Student: The target is a DUF342 domain-containing protein from Streptosporangiales.

Target sequence: MSIEDEIRQVEEDLARLRAENKDMRDQIRTMGATDQIEISAMISQSDEQLELIAELERRRDRLMEKQKEEGAH

Starting antibody Fv, numbered sequentially along each chain: VH: QVQLVQSGAEVKKPGASVKVSCRASGYTITNLPISWVRQAPGQGLEWMGWIDLNNTNTDYSQKLQGRVTMTTDTSTNTVYMELRTLQSDDTAVYYCARSIIFFLLGRLFLQITVWGQGTTVTVSS VL: DVVMTQSPLSLPVTLGQPASISCRSSQSLYSIFARWYTNWFQQGPGQSPRRLIYKTSKRSSGVPDRFSGSGSGTDFTLKISRVEAEDVGVYYCMQNLDTPPTFGGGTKVEIK

Structure prediction before any mutation:
């Protein structure tokens, strides 16, 4: 897989994860105030999704640097 | 506090149906899905399916497809599970359980969080 | 369906001693999502199940630190560092990576 293909795959994964995280946050917004344990669990899940997003963002940035290095002659 | 209170024990004959109720308090059933899980005597836990009113979806285990129906009454904050064409191996404790459904890269994840007290259904001739 | 295999089926333990329960999945649970592929439940006599551990190693609210979970790939473990009388019951692992969610067959912990 080329560096270009890897960057594209990571960007597709990021777009999907961001949409899925937005859907989780939207679900949290519809929950009642009396549901504290479940709200806390869902916030924790949303935070774990953000951590995964951050990990993939770092991988994308590393791939972009590598692509830039290969493009320099 | 979230509680799930189920209907009482049932004794049924083979071929009959049973409809178990699960009333939620402390949350509204349109906010999070409800799963049903059963436990036959001396056996482990078996997931039966879930109902999610936020997306108007149900999903039933393939083993029970065609025999199980899950419905709701939002005015009473209650979910129902009906199991038809009962046989002796349907004898079990039936639990409703609140669930969280989410997706990661298109894969569905389900967490089971708060359980009802269980409903014993005995199927005997 | 993912099959979850628990061992042992029965675990007699002495009060104050450690206990360890194993769970093996029939498929590798994807490592980028490692945090979500197992849960552990405790079911006391005559009681409904209670979640102890989620995301393989996270304790649910109100669960004592003597309970810990670990594992990756296909092999997962629940440990009780010092068994107390209240820990008697049946313990189940569950995978929630793939639909349908599936449970292990259970491990009965009892005091000898």
């Amino acid at each position: 897989m080329s560096i270009e293909d890897e960057i594209r795959q990571v960007e597709e994964d990021l777009a999907r994860l961001r949409a899925e995280n937005k859907d989780m946050r939207d679900q949290i917004r519809t929950m009642g105030a009396t549901d504290q344990i479940e709200i806390s669990a869902m916030i924790s899940q949303s935070d774990e999704q953000l951590e995964l997003i951050a990990e993939l963002e770092r991988r994308r940035d590393r791939l972009m640097e590598k692509q830039k290095e290969e493009g320099a002659h | 506090q979230v509680q799930l209170v189920q209907s009482g024990a049932e004794v049924k004959k083979p071929g009959a149906s049973v409809k178990v109720s699960c009333r939620a308090s402390g949350y509204t059933i349109t906010n999070l899905p409800i799963s049903w899980v059963r436990q036959a005597p001396g056996q482990g836990l078996e997931w039966m399916g879930w109902i999610d009113l936020n997306n108007t979806n149900t999903d039933y285990s393939q083993k029970l497809q065609g025999r199980v129906t899950m419905t709701t009454d939002t005015s009473t904050n209650t979910v129902y599970m009906e199991l038809r064409t009962l046989q002796s191996d349907d004898t079990a404790v039936y639990y409703c359980a609140r669930s969280i459904i989410f997706f990661l890269l298109g894969r569905l994840f389900l967490q089971i969080t708060v359980w009802g007290q269980g409903t014993t259904v005995t199927v005997s001739s | 369906d993912v099959v979850m295999t628990q061992s042992p089926l029965s675990l007699p333990v002495t009060l104050g001693q450690p206990a360890s329960i194993s769970c093996r999945s029939s498929q590798s649970l994807y490592s980028i999502f490692a945090r979500w592929y197992t849960n552990w439940f405790q079911q006391g006599p005559g009681q409904s199940p209670r979640r102890l551990i989620y995301k393989t190693s996270k304790r649910s609210s109100g669960v004592p630190d003597r309970f810990s979970g670990s594992g990756s790939g296909t092999d997962f473990t629940l440990k009780i560092s010092r068994v107390e009388a209240e820990d008697v019951g049946v313990y189940y692992c569950m995978q929630n990576l793939d639909t349908p969610p599936t449970f292990g067959g259970g491990t009965k912990v009892e005091i000898k």

Tutor: The structures and outcomes here are predictions from a structural model, plausible but never measured.

Student: The first step changes heavy leucine 105 to tyrosine and light isoleucine 32 to tyrosine. Leu105 rests against the target's Asp13, Arg16 and Leu17, and its backbone hydrogen-bonds to Arg16 and Glu20. Ile32 only grazes the target's Leu52. What happens?

Tutor: The pair is predicted to be very harmful. The antibody has no reliable placement on the target. Either larger ring might crowd the interface, but their effects cannot be separated.

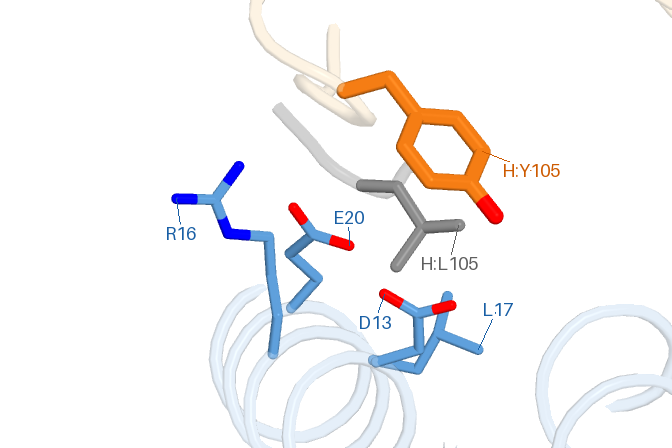
Heavy leucine 105 to tyrosine, overlaid on the earlier pose, with the old side chain gray, the new one orange and target Asp13, Arg16, Leu17 and Glu20 blue. The close-ups each come from a single predicted structure, whose polar contacts are dashed; some don't hold up in repeat predictions, and the text doesn't count them.

Student: What about heavy glycine 106 to leucine with light tryptophan 36 to arginine? Gly106 bonds through its backbone to the target's Glu20, while Trp36 has no stable contact.

Tutor: That is expected to hurt, and the binding geometry is uncertain. Glycine allows backbone shapes that leucine resists, which may matter in this loop, though the arginine could also be responsible.

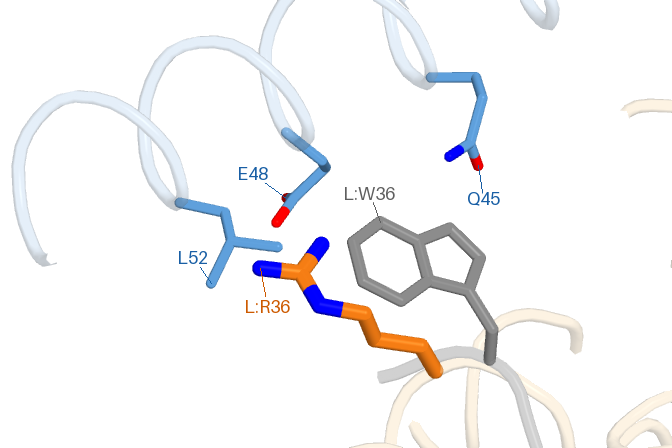
Light tryptophan 36 to arginine, overlaid on the earlier pose, with target Gln45, Glu48 and Leu52.

Student: Heavy Phe102, in the CDR-H3 loop, lies against the target's Met24 and Gln45. How does phenylalanine 102 to leucine fare?

Tutor: It is inferior by the score, with no dependable pose. Leucine is still hydrophobic, so the broad, flat ring may be what suits this surface.

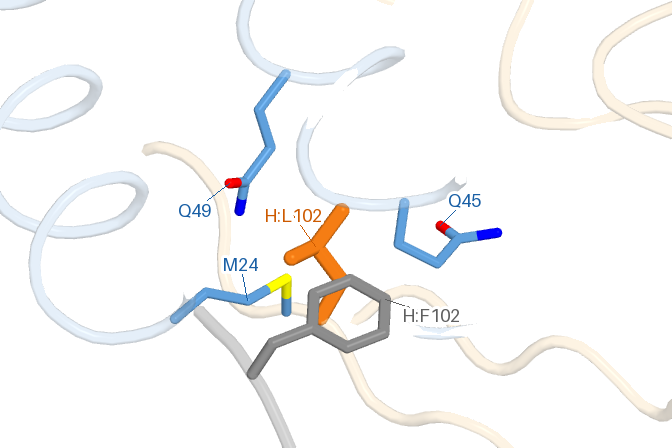
Heavy phenylalanine 102 to leucine, with target Met24, Gln45 and Gln49.

Student: And light tryptophan 36 to asparagine, at that CDR-L1 position with no stable contact?

Tutor: This is predicted to be very helpful, and it becomes the best design so far. Asn36 makes no lasting contact either, and light Arg35 loses a salt bridge to the target's Glu51, so the contacts do not explain the gain. A small polar residue might let the loop settle differently.

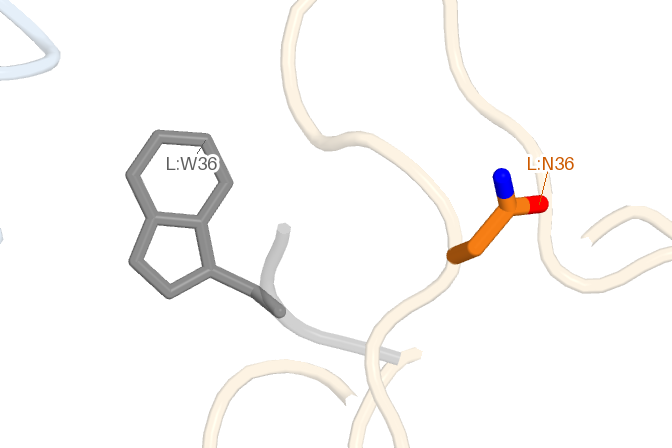
Light tryptophan 36 to asparagine, with the old binder overlaid on the new pose and no target residue near enough to draw.

Student: With Asn36 carried forward, what does heavy arginine 98 to tyrosine do? The arginine forms salt bridges with the target's Asp35 and Glu38.

Tutor: It is expected to reduce affinity sharply. No convincing complex emerges. Tyrosine has no positive charge to offer those acids, which probably removes an anchor.

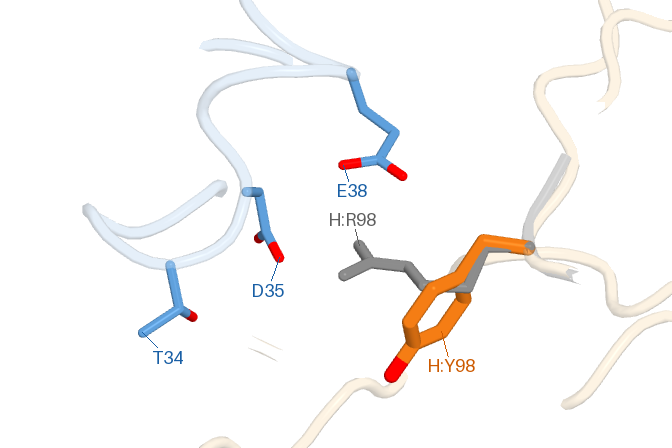
Heavy arginine 98 to tyrosine, overlaid on the earlier pose, with target Thr34, Asp35 and Glu38.

Student: Next come heavy phenylalanine 103 to tyrosine and heavy threonine 113 to lysine. Phe103 leans on the target's Glu20, and Thr113 both touches and hydrogen-bonds to its Glu38.

Tutor: Together they are far inferior by the score, and the placement is unreliable. Lysine might seem a natural partner for glutamate, but it may be too long to replace threonine here. This step alone cannot assign the blame.

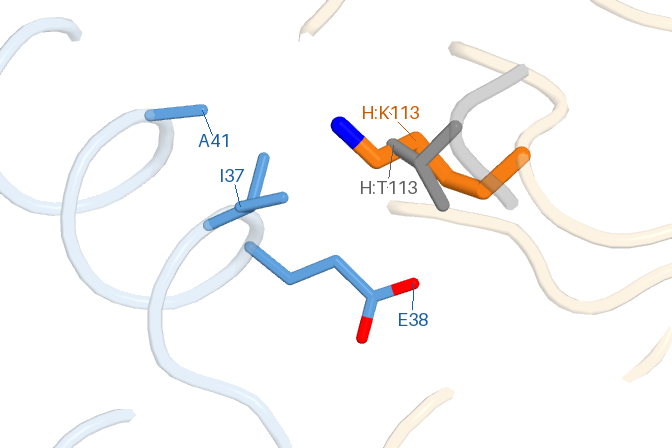
Heavy threonine 113 to lysine, with target Ile37, Glu38 and Ala41.

Student: What if heavy phenylalanine 103 to tyrosine comes alone, beside that same Glu20?

Tutor: It is predicted to be harmless but no improvement, so Phe103 stays. Tyrosine keeps the Glu20 contact, while heavy Thr113 picks up the target's Ile37 and light Arg35 pairs with its Glu55. Since the hydroxyl is tolerated, the previous loss probably comes from Lys113, alone or in combination.

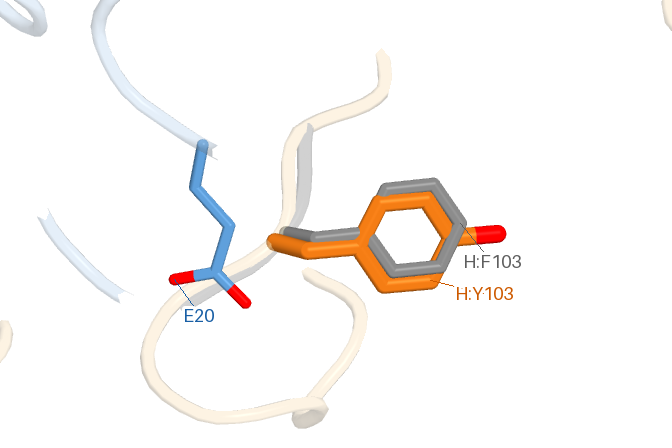
Heavy phenylalanine 103 to tyrosine, with target Glu20.

Student: In the best design so far, heavy Gly26 in CDR-H1 only brushes the target's Thr34. What about glycine 26 to glutamate?

Tutor: That is expected to enhance affinity, and it is kept. Glu26 sits against Thr34, and heavy Gln1 gains hydrogen bonds to the target backbone at Thr34, Gln36 and Ile37. The new side chain may help seat the start of the heavy chain against this loop and the adjoining helix.

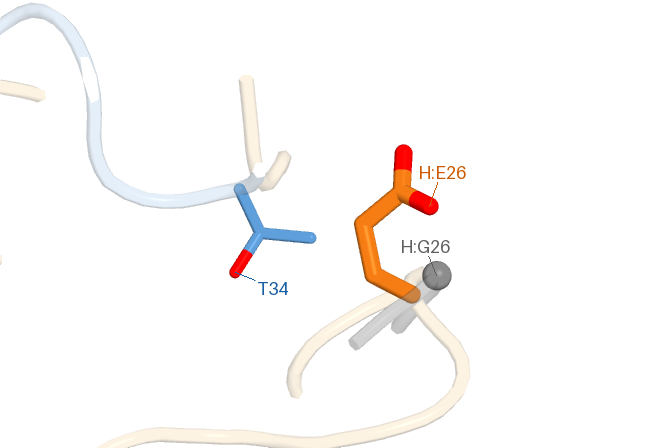
Heavy glycine 26 to glutamate, with target Thr34.

Student: Now take heavy leucine 105 to tyrosine with heavy glycine 106 to serine. Both backbones bond to the target's Glu20, and Leu105 also engages its Asp13, Arg16 and Leu17.

Tutor: The combination is expected to hurt badly, and its pose is unresolved. Tyr105 is common to this loss and the first, which makes it a suspect, but serine could also disturb the loop.

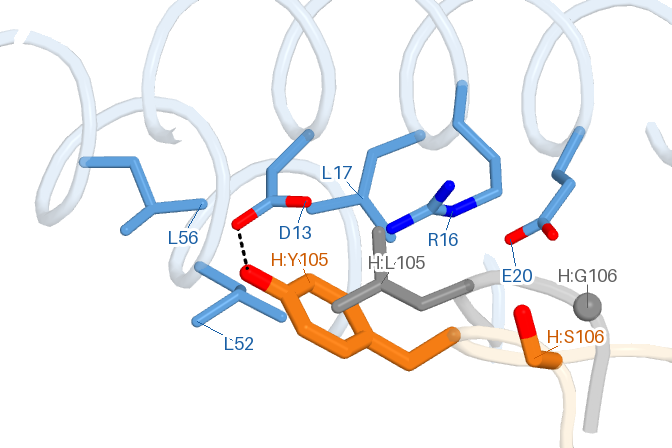
Heavy leucine 105 to tyrosine and glycine 106 to serine, with target Asp13, Arg16, Leu17, Glu20, Leu52 and Leu56.

Student: How about heavy isoleucine 100 to phenylalanine with light lysine 58 to serine? Ile100 meets the target's Glu38 and Met42, and Lys58 hardly reaches its Ser44.

Tutor: The pair is superior by the score, and both changes carry forward. Phe100 keeps Met42 and trades Glu38 for Met24 and Ala41, while Ser58 still only skims Ser44. A ring among methionines and alanine is a plausible hydrophobic fit, although neither change is isolated.

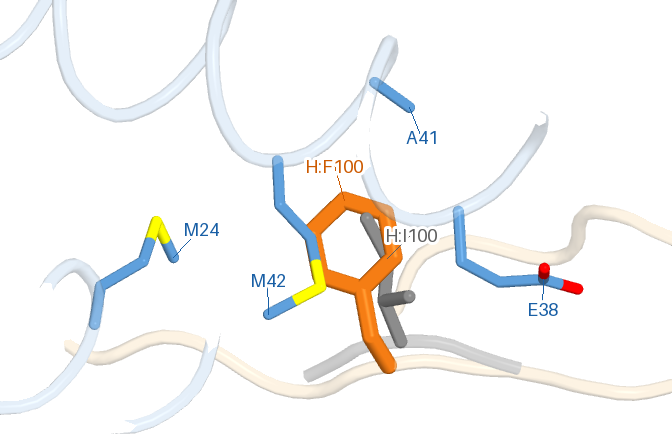
Heavy isoleucine 100 to phenylalanine, with target Met24, Glu38, Ala41 and Met42.

Student: What does heavy leucine 105 to phenylalanine do by itself, where leucine nestles against the target's Asp13, Arg16 and Leu17?

Tutor: It is predicted to be strongly harmful. The backbone bonds survive, and the ring touches Asp13, Leu17, Leu52 and Leu56 but no longer packs against Arg16. Reaching more hydrophobic residues need not mean fitting better. Taken with the tyrosine variants, this suggests that aromatic bulk suits the site poorly.

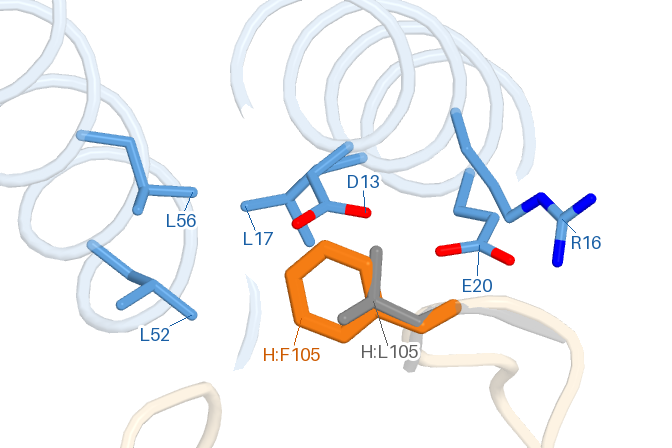
Heavy leucine 105 to phenylalanine, with target Asp13, Arg16, Leu17, Glu20, Leu52 and Leu56.

Student: Light Lys55 in CDR-L2 now hydrogen-bonds to the target's Ser44 and forms a salt bridge with its Glu48. What follows from lysine 55 to aspartate?

Tutor: It is about level by the score, so Lys55 stays. Asp55 loses those bonds and puts a negative charge near Glu48. Light Tyr54 leaves the target's Ala41 and bonds to Ser44, which may partly compensate, but the contacts do not fully explain the tolerance.

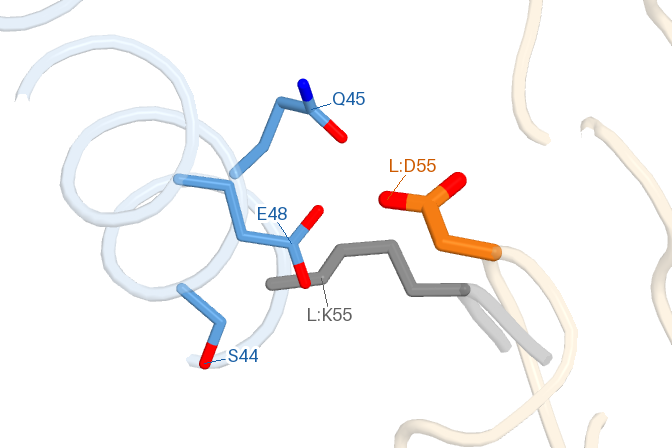
Light lysine 55 to aspartate, with target Ser44, Gln45 and Glu48.

Student: Suppose heavy phenylalanine 102 to leucine is paired with light isoleucine 32 to phenylalanine. Phe102 covers the target's Met24 and Gln45, and Ile32 has only a glancing contact with its Leu52.

Tutor: That is expected to reduce affinity greatly. Leu102 still reaches both partners, and Phe32 has no consistent contact. Heavy Phe100 and Thr113 add contacts with the target's Glu38 and Ile37, respectively. The earlier loss with leucine alone points toward position 102, though Phe32 may contribute.

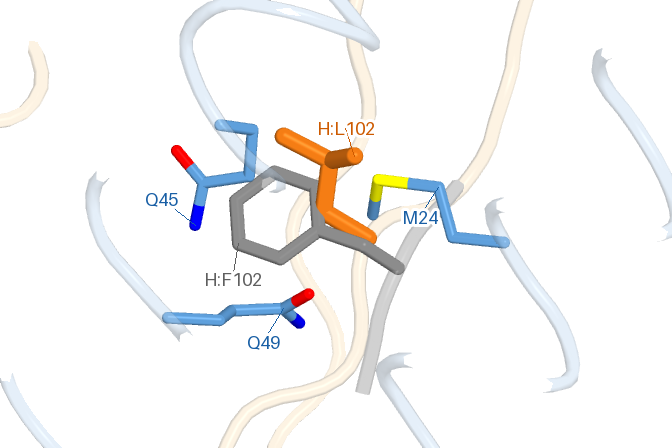
Heavy phenylalanine 102 to leucine, with target Met24, Gln45 and Gln49.

Student: And heavy phenylalanine 100 to tryptophan with heavy threonine 113 to aspartate? Phe100 sits among the target's Met24, Ala41 and Met42, and Thr113 hydrogen-bonds to its Glu38.

Tutor: These are far inferior by the score. Trp100 extends to Gln45, and light Ser61 meets the target's Ile37, but Asp113 replaces a hydrogen bond with a like charge beside Glu38. Heavy Gln1 also loses its hold on Thr34, Asp35 and Gln36. Repulsion, the larger ring or both could be responsible. Since Lys113 also appears in a large loss, a small neutral residue may suit that position better than either charge.

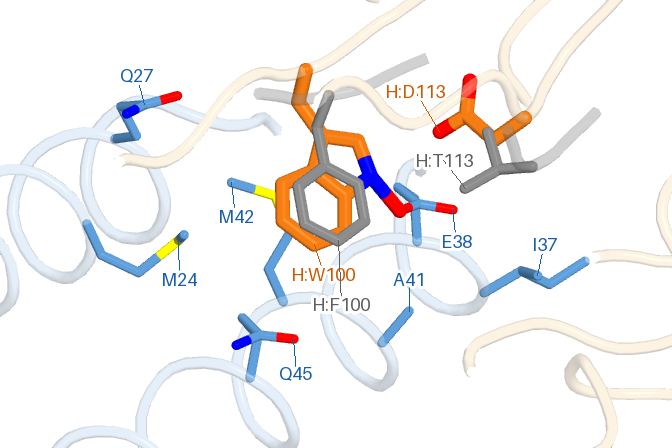
Heavy phenylalanine 100 to tryptophan and threonine 113 to aspartate, with target residues including Met24, Glu38, Ala41, Met42 and Gln45.

Student: Heavy Tyr27 makes only faint contact with the target's Thr34. What about tyrosine 27 to glutamate?

Tutor: The change is predicted to be neutral and is not kept. Glu27 has no persistent contact, so this position probably contributes little directly.

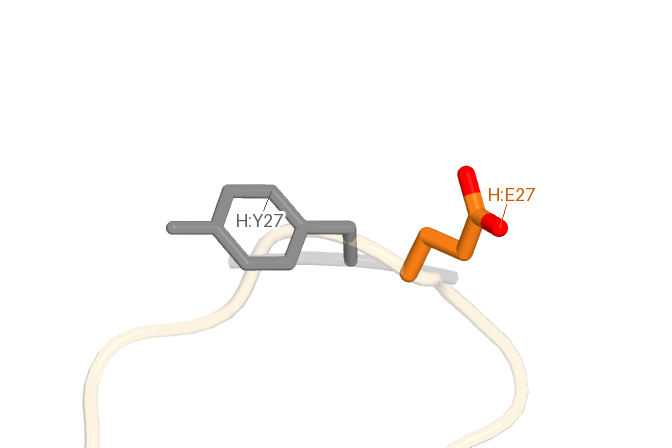
Heavy tyrosine 27 to glutamate, with no target residue near enough to draw.

Student: Heavy Leu32 in CDR-H1 presses on the target's Glu38. How does leucine 32 to alanine do?

Tutor: It is expected to hurt. Alanine loses the contact, and heavy Gln1 lets go of the target's Thr34 and Asp35, although light Tyr54 gains a bond to Ser44. Leucine's length probably fills space beside the carbon stem of Glu38.

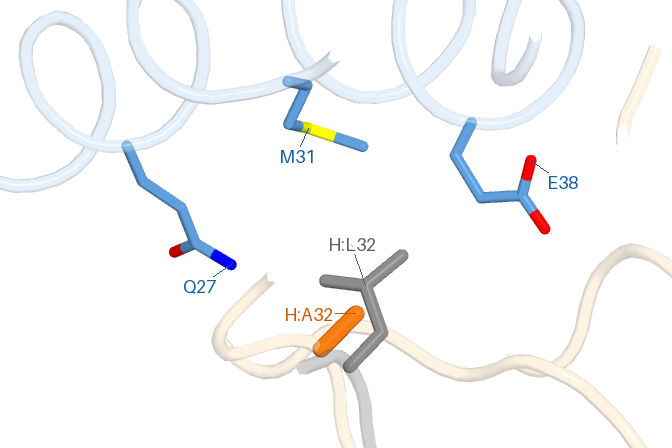
Heavy leucine 32 to alanine, with target Gln27, Met31 and Glu38.

Student: What about heavy phenylalanine 102 to methionine, where the ring meets the target's Met24 and Gln45?

Tutor: That is predicted to be very harmful. Methionine touches the same partners, and heavy Thr113 gains the target's Ile37, so the contacts alone do not explain it. As with leucine, a nonaromatic chain seems a poor substitute for the rigid ring.

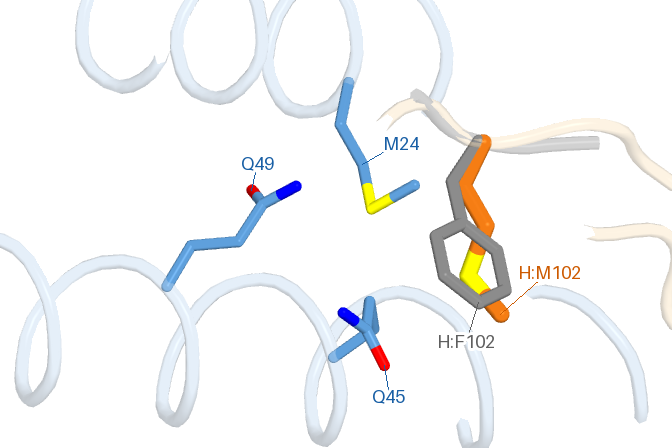
Heavy phenylalanine 102 to methionine, with target Met24, Gln45 and Gln49.

Student: Which design is best overall?

Tutor: It combines light tryptophan 36 to asparagine, heavy glycine 26 to glutamate, heavy isoleucine 100 to phenylalanine and light lysine 58 to serine. It is far superior to the start by the score, and its interface is predicted with confidence.

Final sequences: VH: QVQLVQSGAEVKKPGASVKVSCRASEYTITNLPISWVRQAPGQGLEWMGWIDLNNTNTDYSQKLQGRVTMTTDTSTNTVYMELRTLQSDDTAVYYCARSFIFFLLGRLFLQITVWGQGTTVTVSS VL: DVVMTQSPLSLPVTLGQPASISCRSSQSLYSIFARNYTNWFQQGPGQSPRRLIYKTSSRSSGVPDRFSGSGSGTDFTLKISRVEAEDVGVYYCMQNLDTPPTFGGGTKVEIK

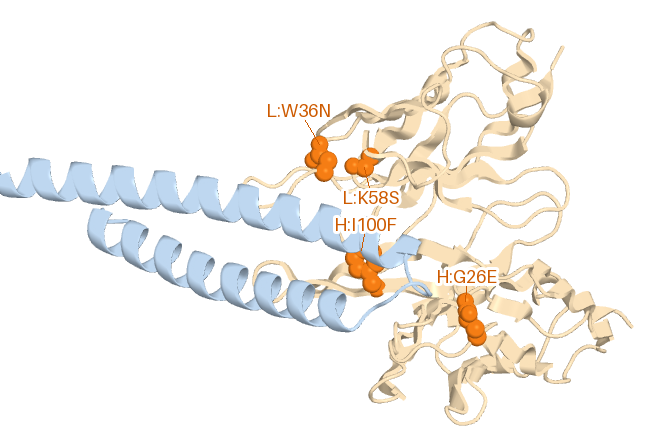
The final complex, with the target pale blue, the binder pale orange and side chains that differ from the start as orange spheres.

Student: So what does this target want from a binder?

Tutor: The predictions favor a hydrophobic CDR-H3 laid along the target's helices. That means phenylalanine at heavy 102 against Met24 and Gln45, probably phenylalanine at heavy 100 among Met24, Ala41 and Met42, and leucine at heavy 105 beside Arg16 and Leu17. Heavy 103 accepts phenylalanine or tyrosine, and glycine remains the safest choice at heavy 106.

Around the target's acidic Asp35 and Glu38, they favor positively charged heavy Arg98, supported by heavy Leu32 and probably a small neutral hydrogen-bonding residue at heavy 113. Heavy Glu26 and Gln1 hold the region around Thr34. On the light chain, Arg35 pairs with the target's Glu48 and Glu55, position 55 tolerates a charge reversal, and position 36 prefers asparagine to tryptophan despite making no stable contact.

On the heavy chain, the predictions argue against aromatic bulk at 105, losing the ring at 102, replacing Arg98 with tyrosine and shrinking Leu32. Less certainly, they also disfavor either charge at heavy 113.